# Nanobody swaps against an ArsR-type helix-turn-helix protein

Target, an HTH arsR-type domain-containing protein: MVGTNARVAELAASLKLLGDPTRLTLLSYLKQKELCVCELVDALNVSQPAISQHLKKLRLAGIVQERKQGTWVYYSLNQQLPDYVSVILKALPDQQLPSCDNPNCCK

Starting nanobody binder, numbered sequentially: EVQLVESGGGLVQAGGSLRLSCAASGSSFPIFFMGWYRQAPGKQRVVVASITLTGFTNYSNSVKGRFTISRDNAKNTVYLQMNSLKPEDTAVYYCWLFDIDLNEYWGQGTQVTVSS

Predicted structure:
Amino acid sequence: MVGTNARVAELAASLKLLGDPTRLTLLSYLKQKELCVCELVDALNVSQPAISQHLKKLRLAGIVQERKQGTWVYYSLNQQLPDYVSVILKALPDQQLPSCDNPNCCK
Amino acid sequence: EVQLVESGGGLVQAGGSLRLSCAASGSSFPIFFMGWYRQAPGKQRVVVASITLTGFTNYSNSVKGRFTISRDNAKNTVYLQMNSLKPEDTAVYYCWLFDIDLNEYWGQGTQVTVSS
């Protein structure tokens, strides 16, 4: 790349961040409601360490936020997102939200 | 290789202000995200604030309205203006960034101590 073009560079990096099927699937759930890690693990059938690493990237990039309640950690979308991120999220399909009737699932 | 140097920490009375700085070097491309974590004694690092290359900001709820993050892209430097400081803001503050390949880098930290 030649010189600094902040808008192009930011879009390219954002697309790289969002260009992961697991992270997009996480966001398709989280755009609907706040969920904890155990619900996301169950919904995606992906290991908890993998889910946690994806969520860390999304959180550090300012796309999701976390909330602690007791020993459980919940994730939701940040309230303020760049317009291009919001457009991508709008294109994501709605998901059937996970059922959490198991008493060992987070509340 | 990207290197981060923090400065501006110190001891301050409650209600006071400090300004942290973090200079990044070693990147041939603009840094994607820059921000600040803090780690209180015996606790995990938590996100304080972040800023994108184009200036979009995010803050933790505990600092909204009191802290302001900004960046100077020509200098690859991020700043954290901390106003209305409280004893619970006492922590080591770490600068961090994502490069364009989403690699995470951390500074060595600068101590902020807020006395009552």

All structures and binding outcomes here are computed predictions, not measurements.

## Mutant 1

Q: Binder F98 in CDR3 touches target K57, L60 and A61. Would F98->Y strengthen binding over the template, the best design so far?

A: No, predicted binding stays about the same, so the template stands. Tyrosine retains only target L60, and its hydroxyl seems to add nothing.

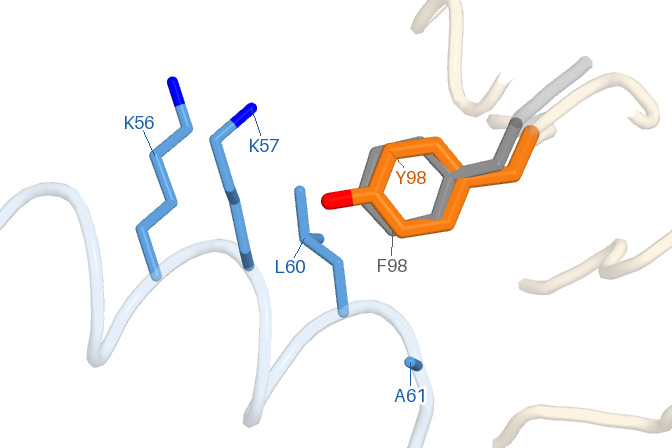
F98->Y (old side chain gray, new orange) beside target K56, K57, L60 and A61 (blue). Throughout, dashed lines are the polar contacts of just the one model drawn; the text goes by what most predictions agree on, which may be fewer bonds.

## Mutant 2

Q: In CDR1, binder F29 has no steady target contact, while F33 rests on target A61. Are F29->V and F33->V together favourable?

A: Highly favourable in the prediction, and this becomes the template. Binder V29 remains free, while V33 grazes target L60 and A61. Less bulk at 33 may ease the fit, though neither swap is tested alone.

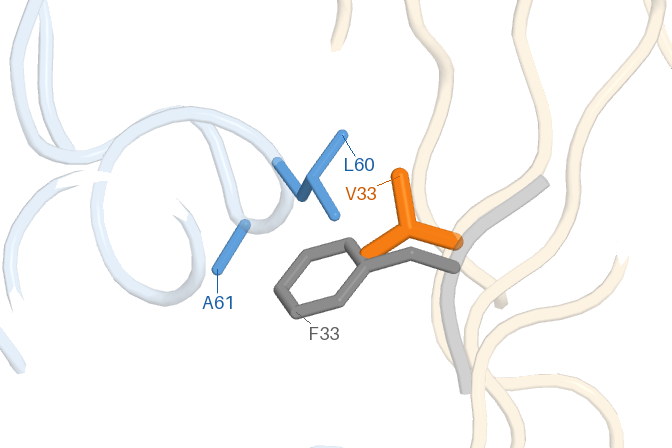
F33->V beside target L60 and A61.

## Mutant 3

Q: In CDR2, binder L53 touches target A6, T54 touches target R7, and both hydrogen-bond to target E10. Which binds more strongly, the template or L53->I with T54->I?

A: The template, by a wide predicted margin. The mutant docks differently, with I53 on target A13 and A61, and I54 on target G62 and P82. Removing threonine's hydroxyl may help unseat the loop from E10.

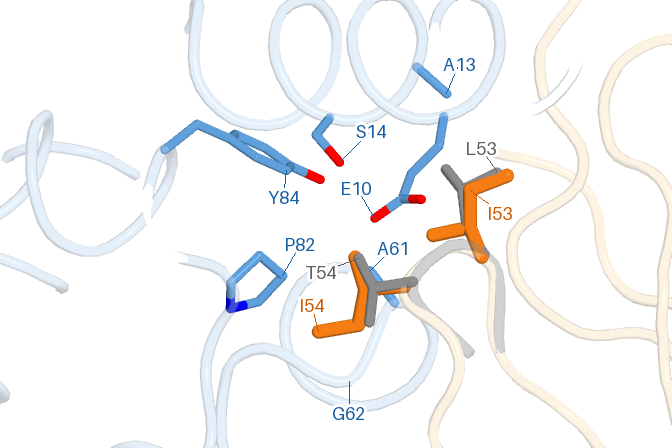
T54->I and L53->I near target E10, A13, A61, G62 and P82, with the old binder overlaid on the new pose.

## Mutant 4

Q: Binder V29 and CDR3's N103 make no steady target contact. Will V29->F with N103->D engage the target more strongly?

A: No, about as strongly in the model, and neither is kept. Both still miss the target, although binder P30 gains target A9 and L102 bonds to target K57. Restoring F29 at no apparent cost hints that position 33 drove the earlier gain.

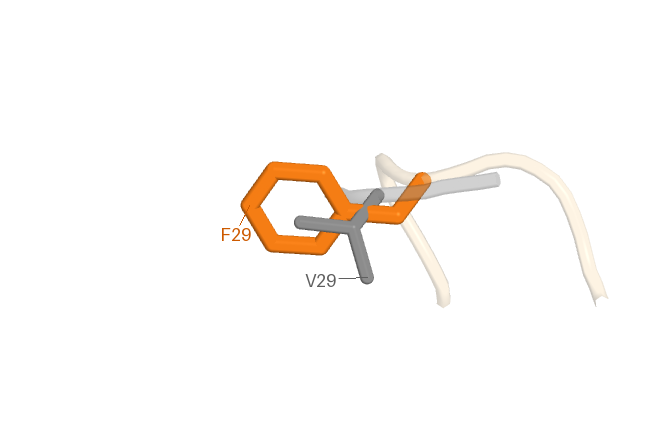
V29->F, with no target residue close enough to draw.

## Mutant 5

Q: Binder L53 touches target A6, and CDR2's F56 lies against target Q80, L81 and P82. Can L53->N with F56->W out-bind the template?

A: No, it is predicted to fall far short. Tryptophan keeps the same partners and asparagine bonds to target A6's backbone, but contacts with target L60, A61 and K68 are lost elsewhere. The larger ring or the more polar residue 53 may shift the binder.

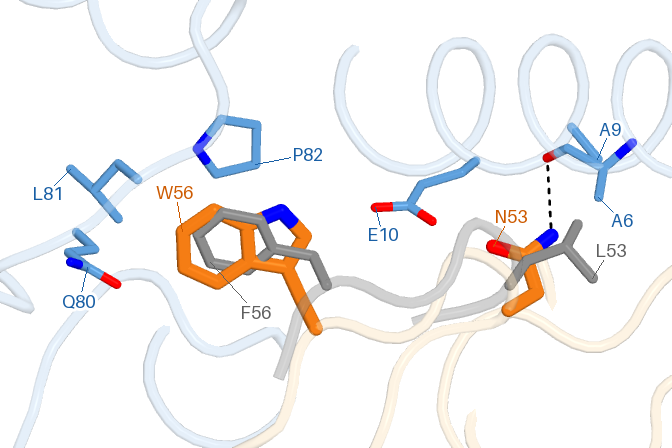
F56->W and L53->N near target A6, E10, Q80, L81 and P82.

## Mutant 6

Q: Binder F56 covers target Q80 to P82, and CDR3's I100 touches target A9 and A13. Does F56->E with I100->V help, hurt or do neither?

A: It hurts predicted binding badly. Valine keeps both alanines, but glutamate only brushes target P82. Trading a ring for a charge on this largely nonpolar patch is the likelier cause.

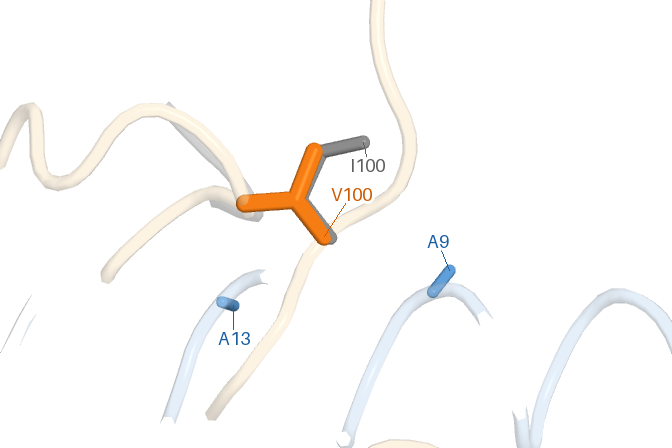
I100->V beside target A9 and A13.

## Mutant 7

Q: If binder I100, against target A9 and A13, became threonine through I100->T alone, would binding strengthen?

A: Yes, it is predicted to, making this the template. T100 keeps target A13 and bonds through its backbone to target K16, while binder L102's backbone bonds to target K57. The smaller, polar residue may let CDR3 settle better.

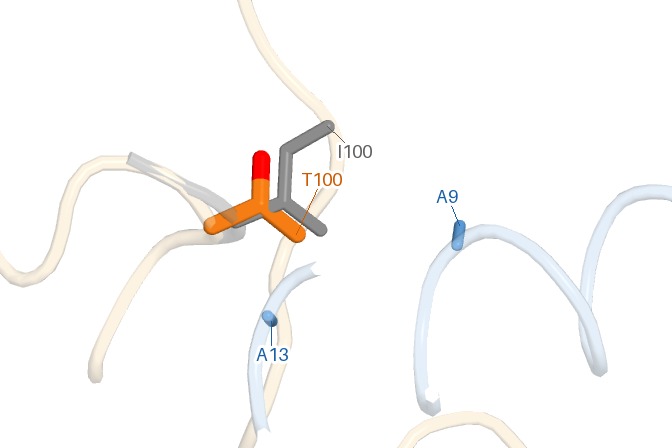
I100->T beside target A9 and A13.

## Mutant 8

Q: Binder V33 touches target A61, and CDR3's L102 lies against target K16 and L17. Is V33->F with L102->Q favourable?

A: Strongly unfavourable, by prediction. F33 still meets target A61. Glutamine touches target L17 and bonds to K16's backbone, but the backbone bonds from binder 100 and 102 disappear. Renewed bulk at 33 and polarity at 102 could both contribute.

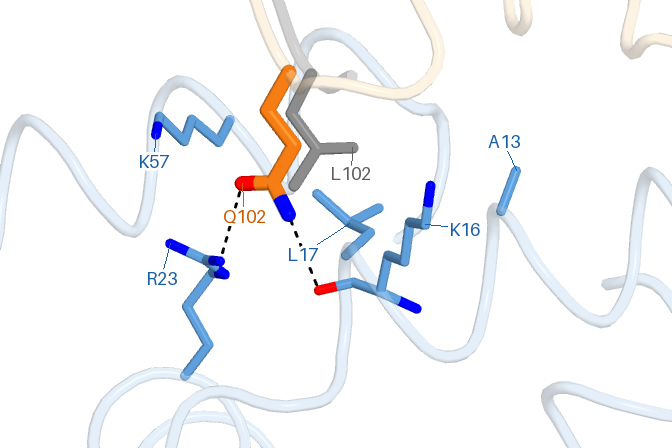
L102->Q near target K16, L17 and K57.

## Mutant 9

Q: Binder T100 bonds to target K16, L102 touches target K16 and L17, and E104 salt-bridges target K56. How does the CDR3 trio T100->Y, L102->I and E104->Q rank against the template?

A: The template is predicted to bind far more strongly. Tyrosine moves to target A9 and A12, isoleucine adds target A13, and glutamine loses the salt bridge. The backbone bonds to target K16 and K57 also vanish, suggesting a displaced loop.

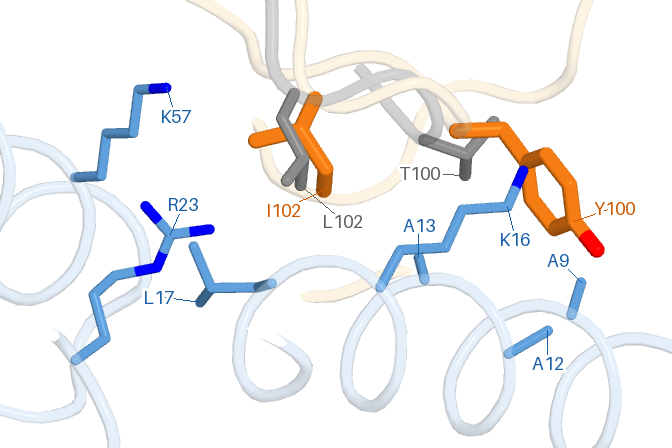
T100->Y and L102->I near target A9, A12, A13, K16 and L17.

## Mutant 10

Q: Binder E104 pairs with target K56 and touches target L60. Will E104->V engage the target more strongly?

A: No, predicted binding is about equal, and E104 stays. Valine keeps target L60 without the salt bridge, so that charge pair appears dispensable and probably does not explain the previous loss.

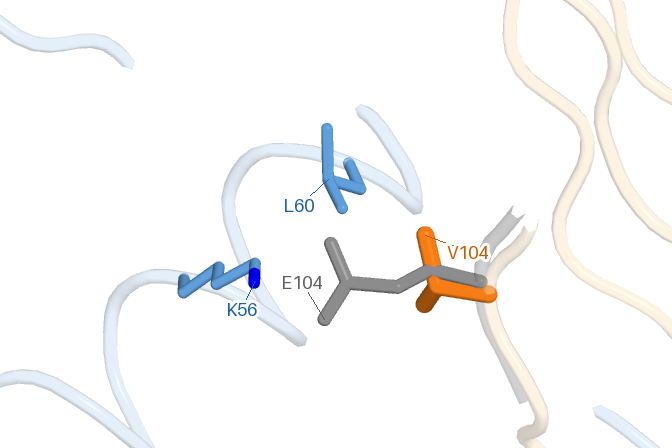
E104->V beside target K56 and L60.

## Mutant 11

Q: Binder V29 is off the interface, while F56 covers target Q80 to P82. Can V29->K with F56->R out-bind the template?

A: No, it falls short in the prediction. Lysine makes no steady contact. Arginine salt-bridges target E10 and bonds to target A61's backbone, but keeps only P82 of the old patch. Those polar gains apparently cannot replace the ring.

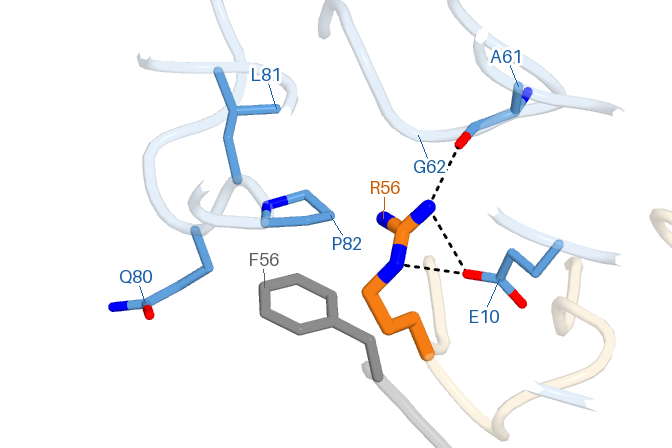
F56->R near target E10, A61, Q80, L81 and P82.

## Mutant 12

Q: Binder V29 is free, CDR1's F32 touches target E10, A13, S14 and A61, and F98 touches target K57, L60 and A61. How do V29->K, F32->Y and F98->L rate together?

A: They help predicted binding, and all enter the template. Tyrosine keeps its predecessor's partners and adds a hydrogen bond to target S14. Leucine retains only target A61, and lysine stays free. The new bond is a plausible cause, but no swap is isolated.

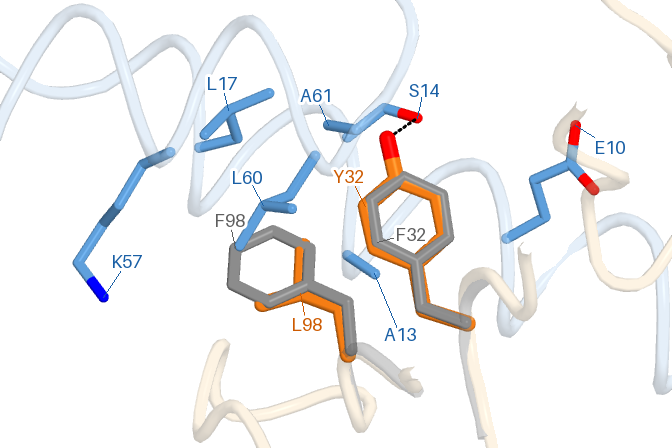
F32->Y and F98->L near target E10, A13, S14, L60 and A61.

## Mutant 13

Q: CDR2's N58 bonds to target G62's backbone, and binder L102 touches target K16 and L17. Would N58->L with L102->Y strengthen binding?

A: No, it is expected to weaken greatly. L58 touches target G62 and Q80 without that bond. Y102 bonds to the backbones of target A13 and L17 but loses target K57. Binder Y32, V33 and Y37 also lose contacts, perhaps pushed aside by the added bulk.

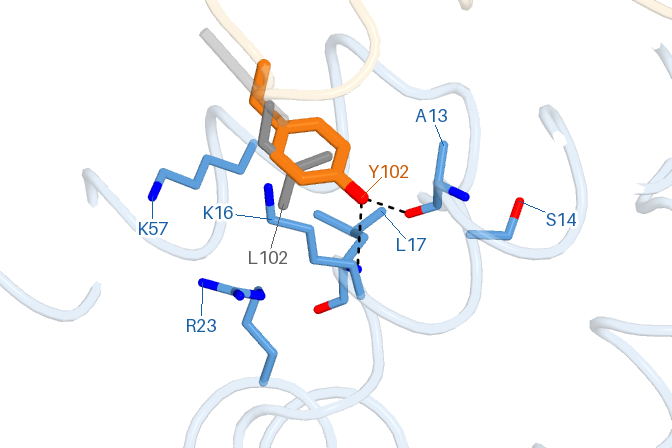
L102->Y near target A13, K16, L17 and K57.

## Mutant 14

Q: Binder Y32 bonds to target S14, and T100 touches target A13. Is Y32->H with T100->G favourable?

A: Unfavourable, in the model. Histidine keeps target E10 and A13 but loses S14 and A61. Glycine preserves the backbone bond to target K16 but loses A13. Both may be too small to fill their sites.

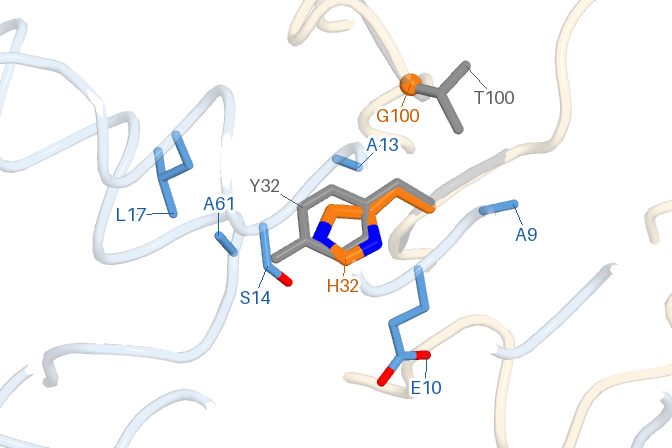
Y32->H and T100->G near target E10, A13, S14 and A61.

## Mutant 15

Q: Binder L98 rests on target A61. Which binds more strongly, L98->D or the template?

A: The template, by a large predicted margin. Aspartate salt-bridges target K57 but leaves A61, and framework bonds to target R59 and K68 disappear. Burying a charge where phenylalanine, tyrosine and leucine all fit is probably costly.

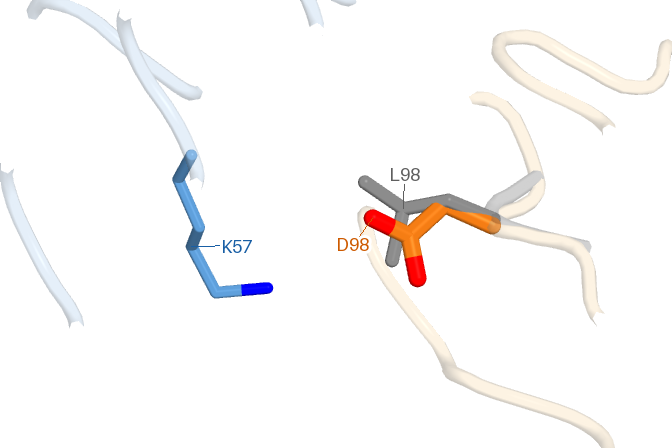
L98->D beside target K57, with the old binder overlaid on the new pose.

## Mutant 16

Q: Binder L53 touches target A6 and bonds through its backbone to target E10. Will L53->K engage the target more strongly?

A: No, less strongly, by prediction. Lysine keeps the backbone bond but loses A6 and forms no salt bridge with E10. Leucine's nonpolar contact seems the better match.

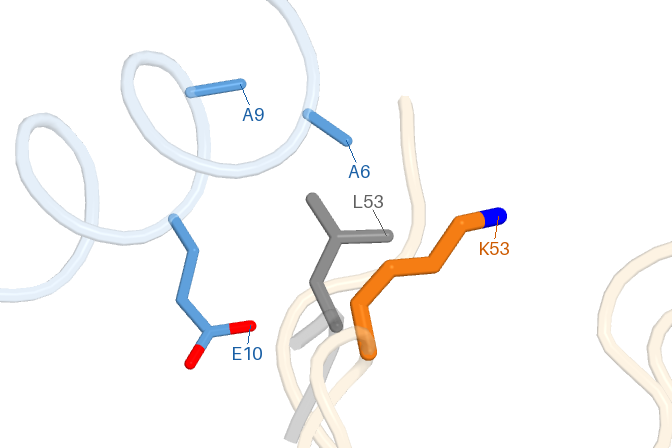
L53->K near target A6, A9 and E10.

## Mutant 17

Q: Binder F56 covers target Q80 to P82, and N58 bonds to target G62. Can F56->V with N58->D out-bind the template?

A: No, it is computed to fall short. Aspartate bonds to target N78 instead, while valine leaves the patch and only grazes target E10. Valine is probably too short to replace the ring.

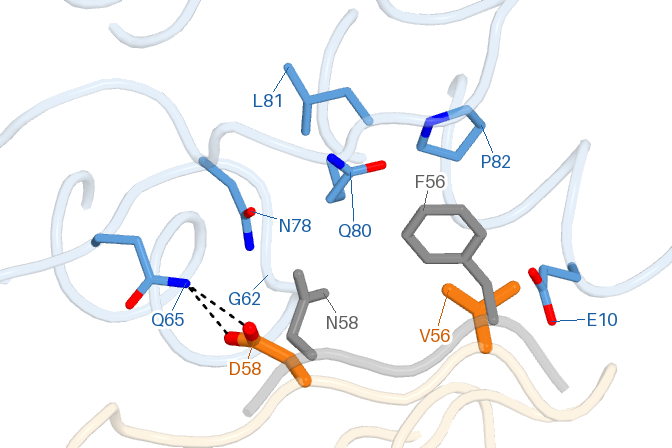
N58->D and F56->V near target E10, G62, N78, Q80 and P82.

## Mutant 18

Q: With binder F56 against target Q80, L81 and P82, does F56->L alone help, hurt or do neither?

A: It hurts predicted binding. Leucine reaches only P82, suggesting that this patch needs the ring's breadth as well as its nonpolar character.

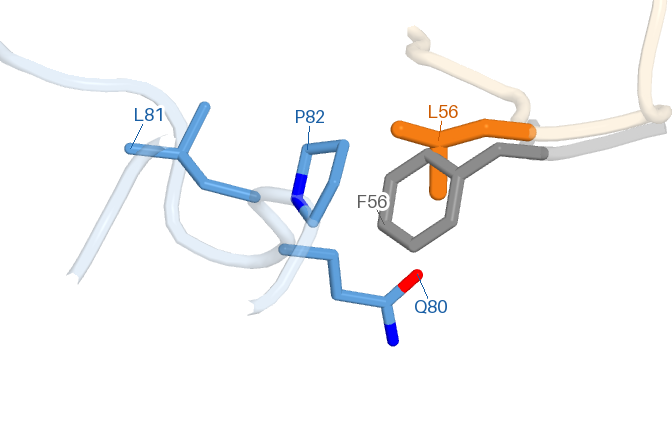
F56->L beside target Q80, L81 and P82.

## What the target wants

The best design is mutant 12, which carries F29->K, F32->Y, F33->V, F98->L and I100->T and is predicted to bind far better than the start.

Its sequence: EVQLVESGGGLVQAGGSLRLSCAASGSSKPIYVMGWYRQAPGKQRVVVASITLTGFTNYSNSVKGRFTISRDNAKNTVYLQMNSLKPEDTAVYYCWLLDTDLNEYWGQGTQVTVSS

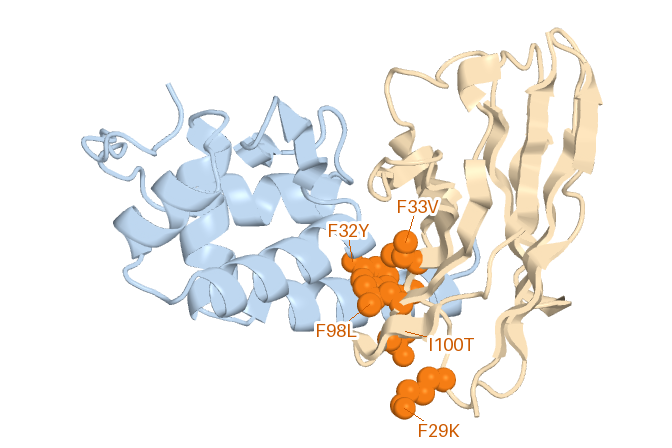
The final complex, target pale blue and binder pale orange, with side chains changed from the start as orange spheres.

In CDR2, the predictions favor L53 against target A6, T52 and T54 hydrogen-bonding to target E10, and F56 across target Q80 to P82. Every mutant replacing L53 or F56 loses ground.

Around target L60 and A61, they favor a small nonpolar residue at binder 33 and an uncharged, hydrophobic one at 98, alongside binder Y37 and W96. Along target A13 to L17, they favor binder Y32 reaching S14, a compact T100 and a nonpolar L102, with D101 pairing with K16. Support for positions 32, 33 and 102 comes only from combined swaps.

Binder 29 and 104 look tolerant. The predictions argue against trading nonpolar contacts for charge at binder 53, 56 or 98, even when a new salt bridge forms.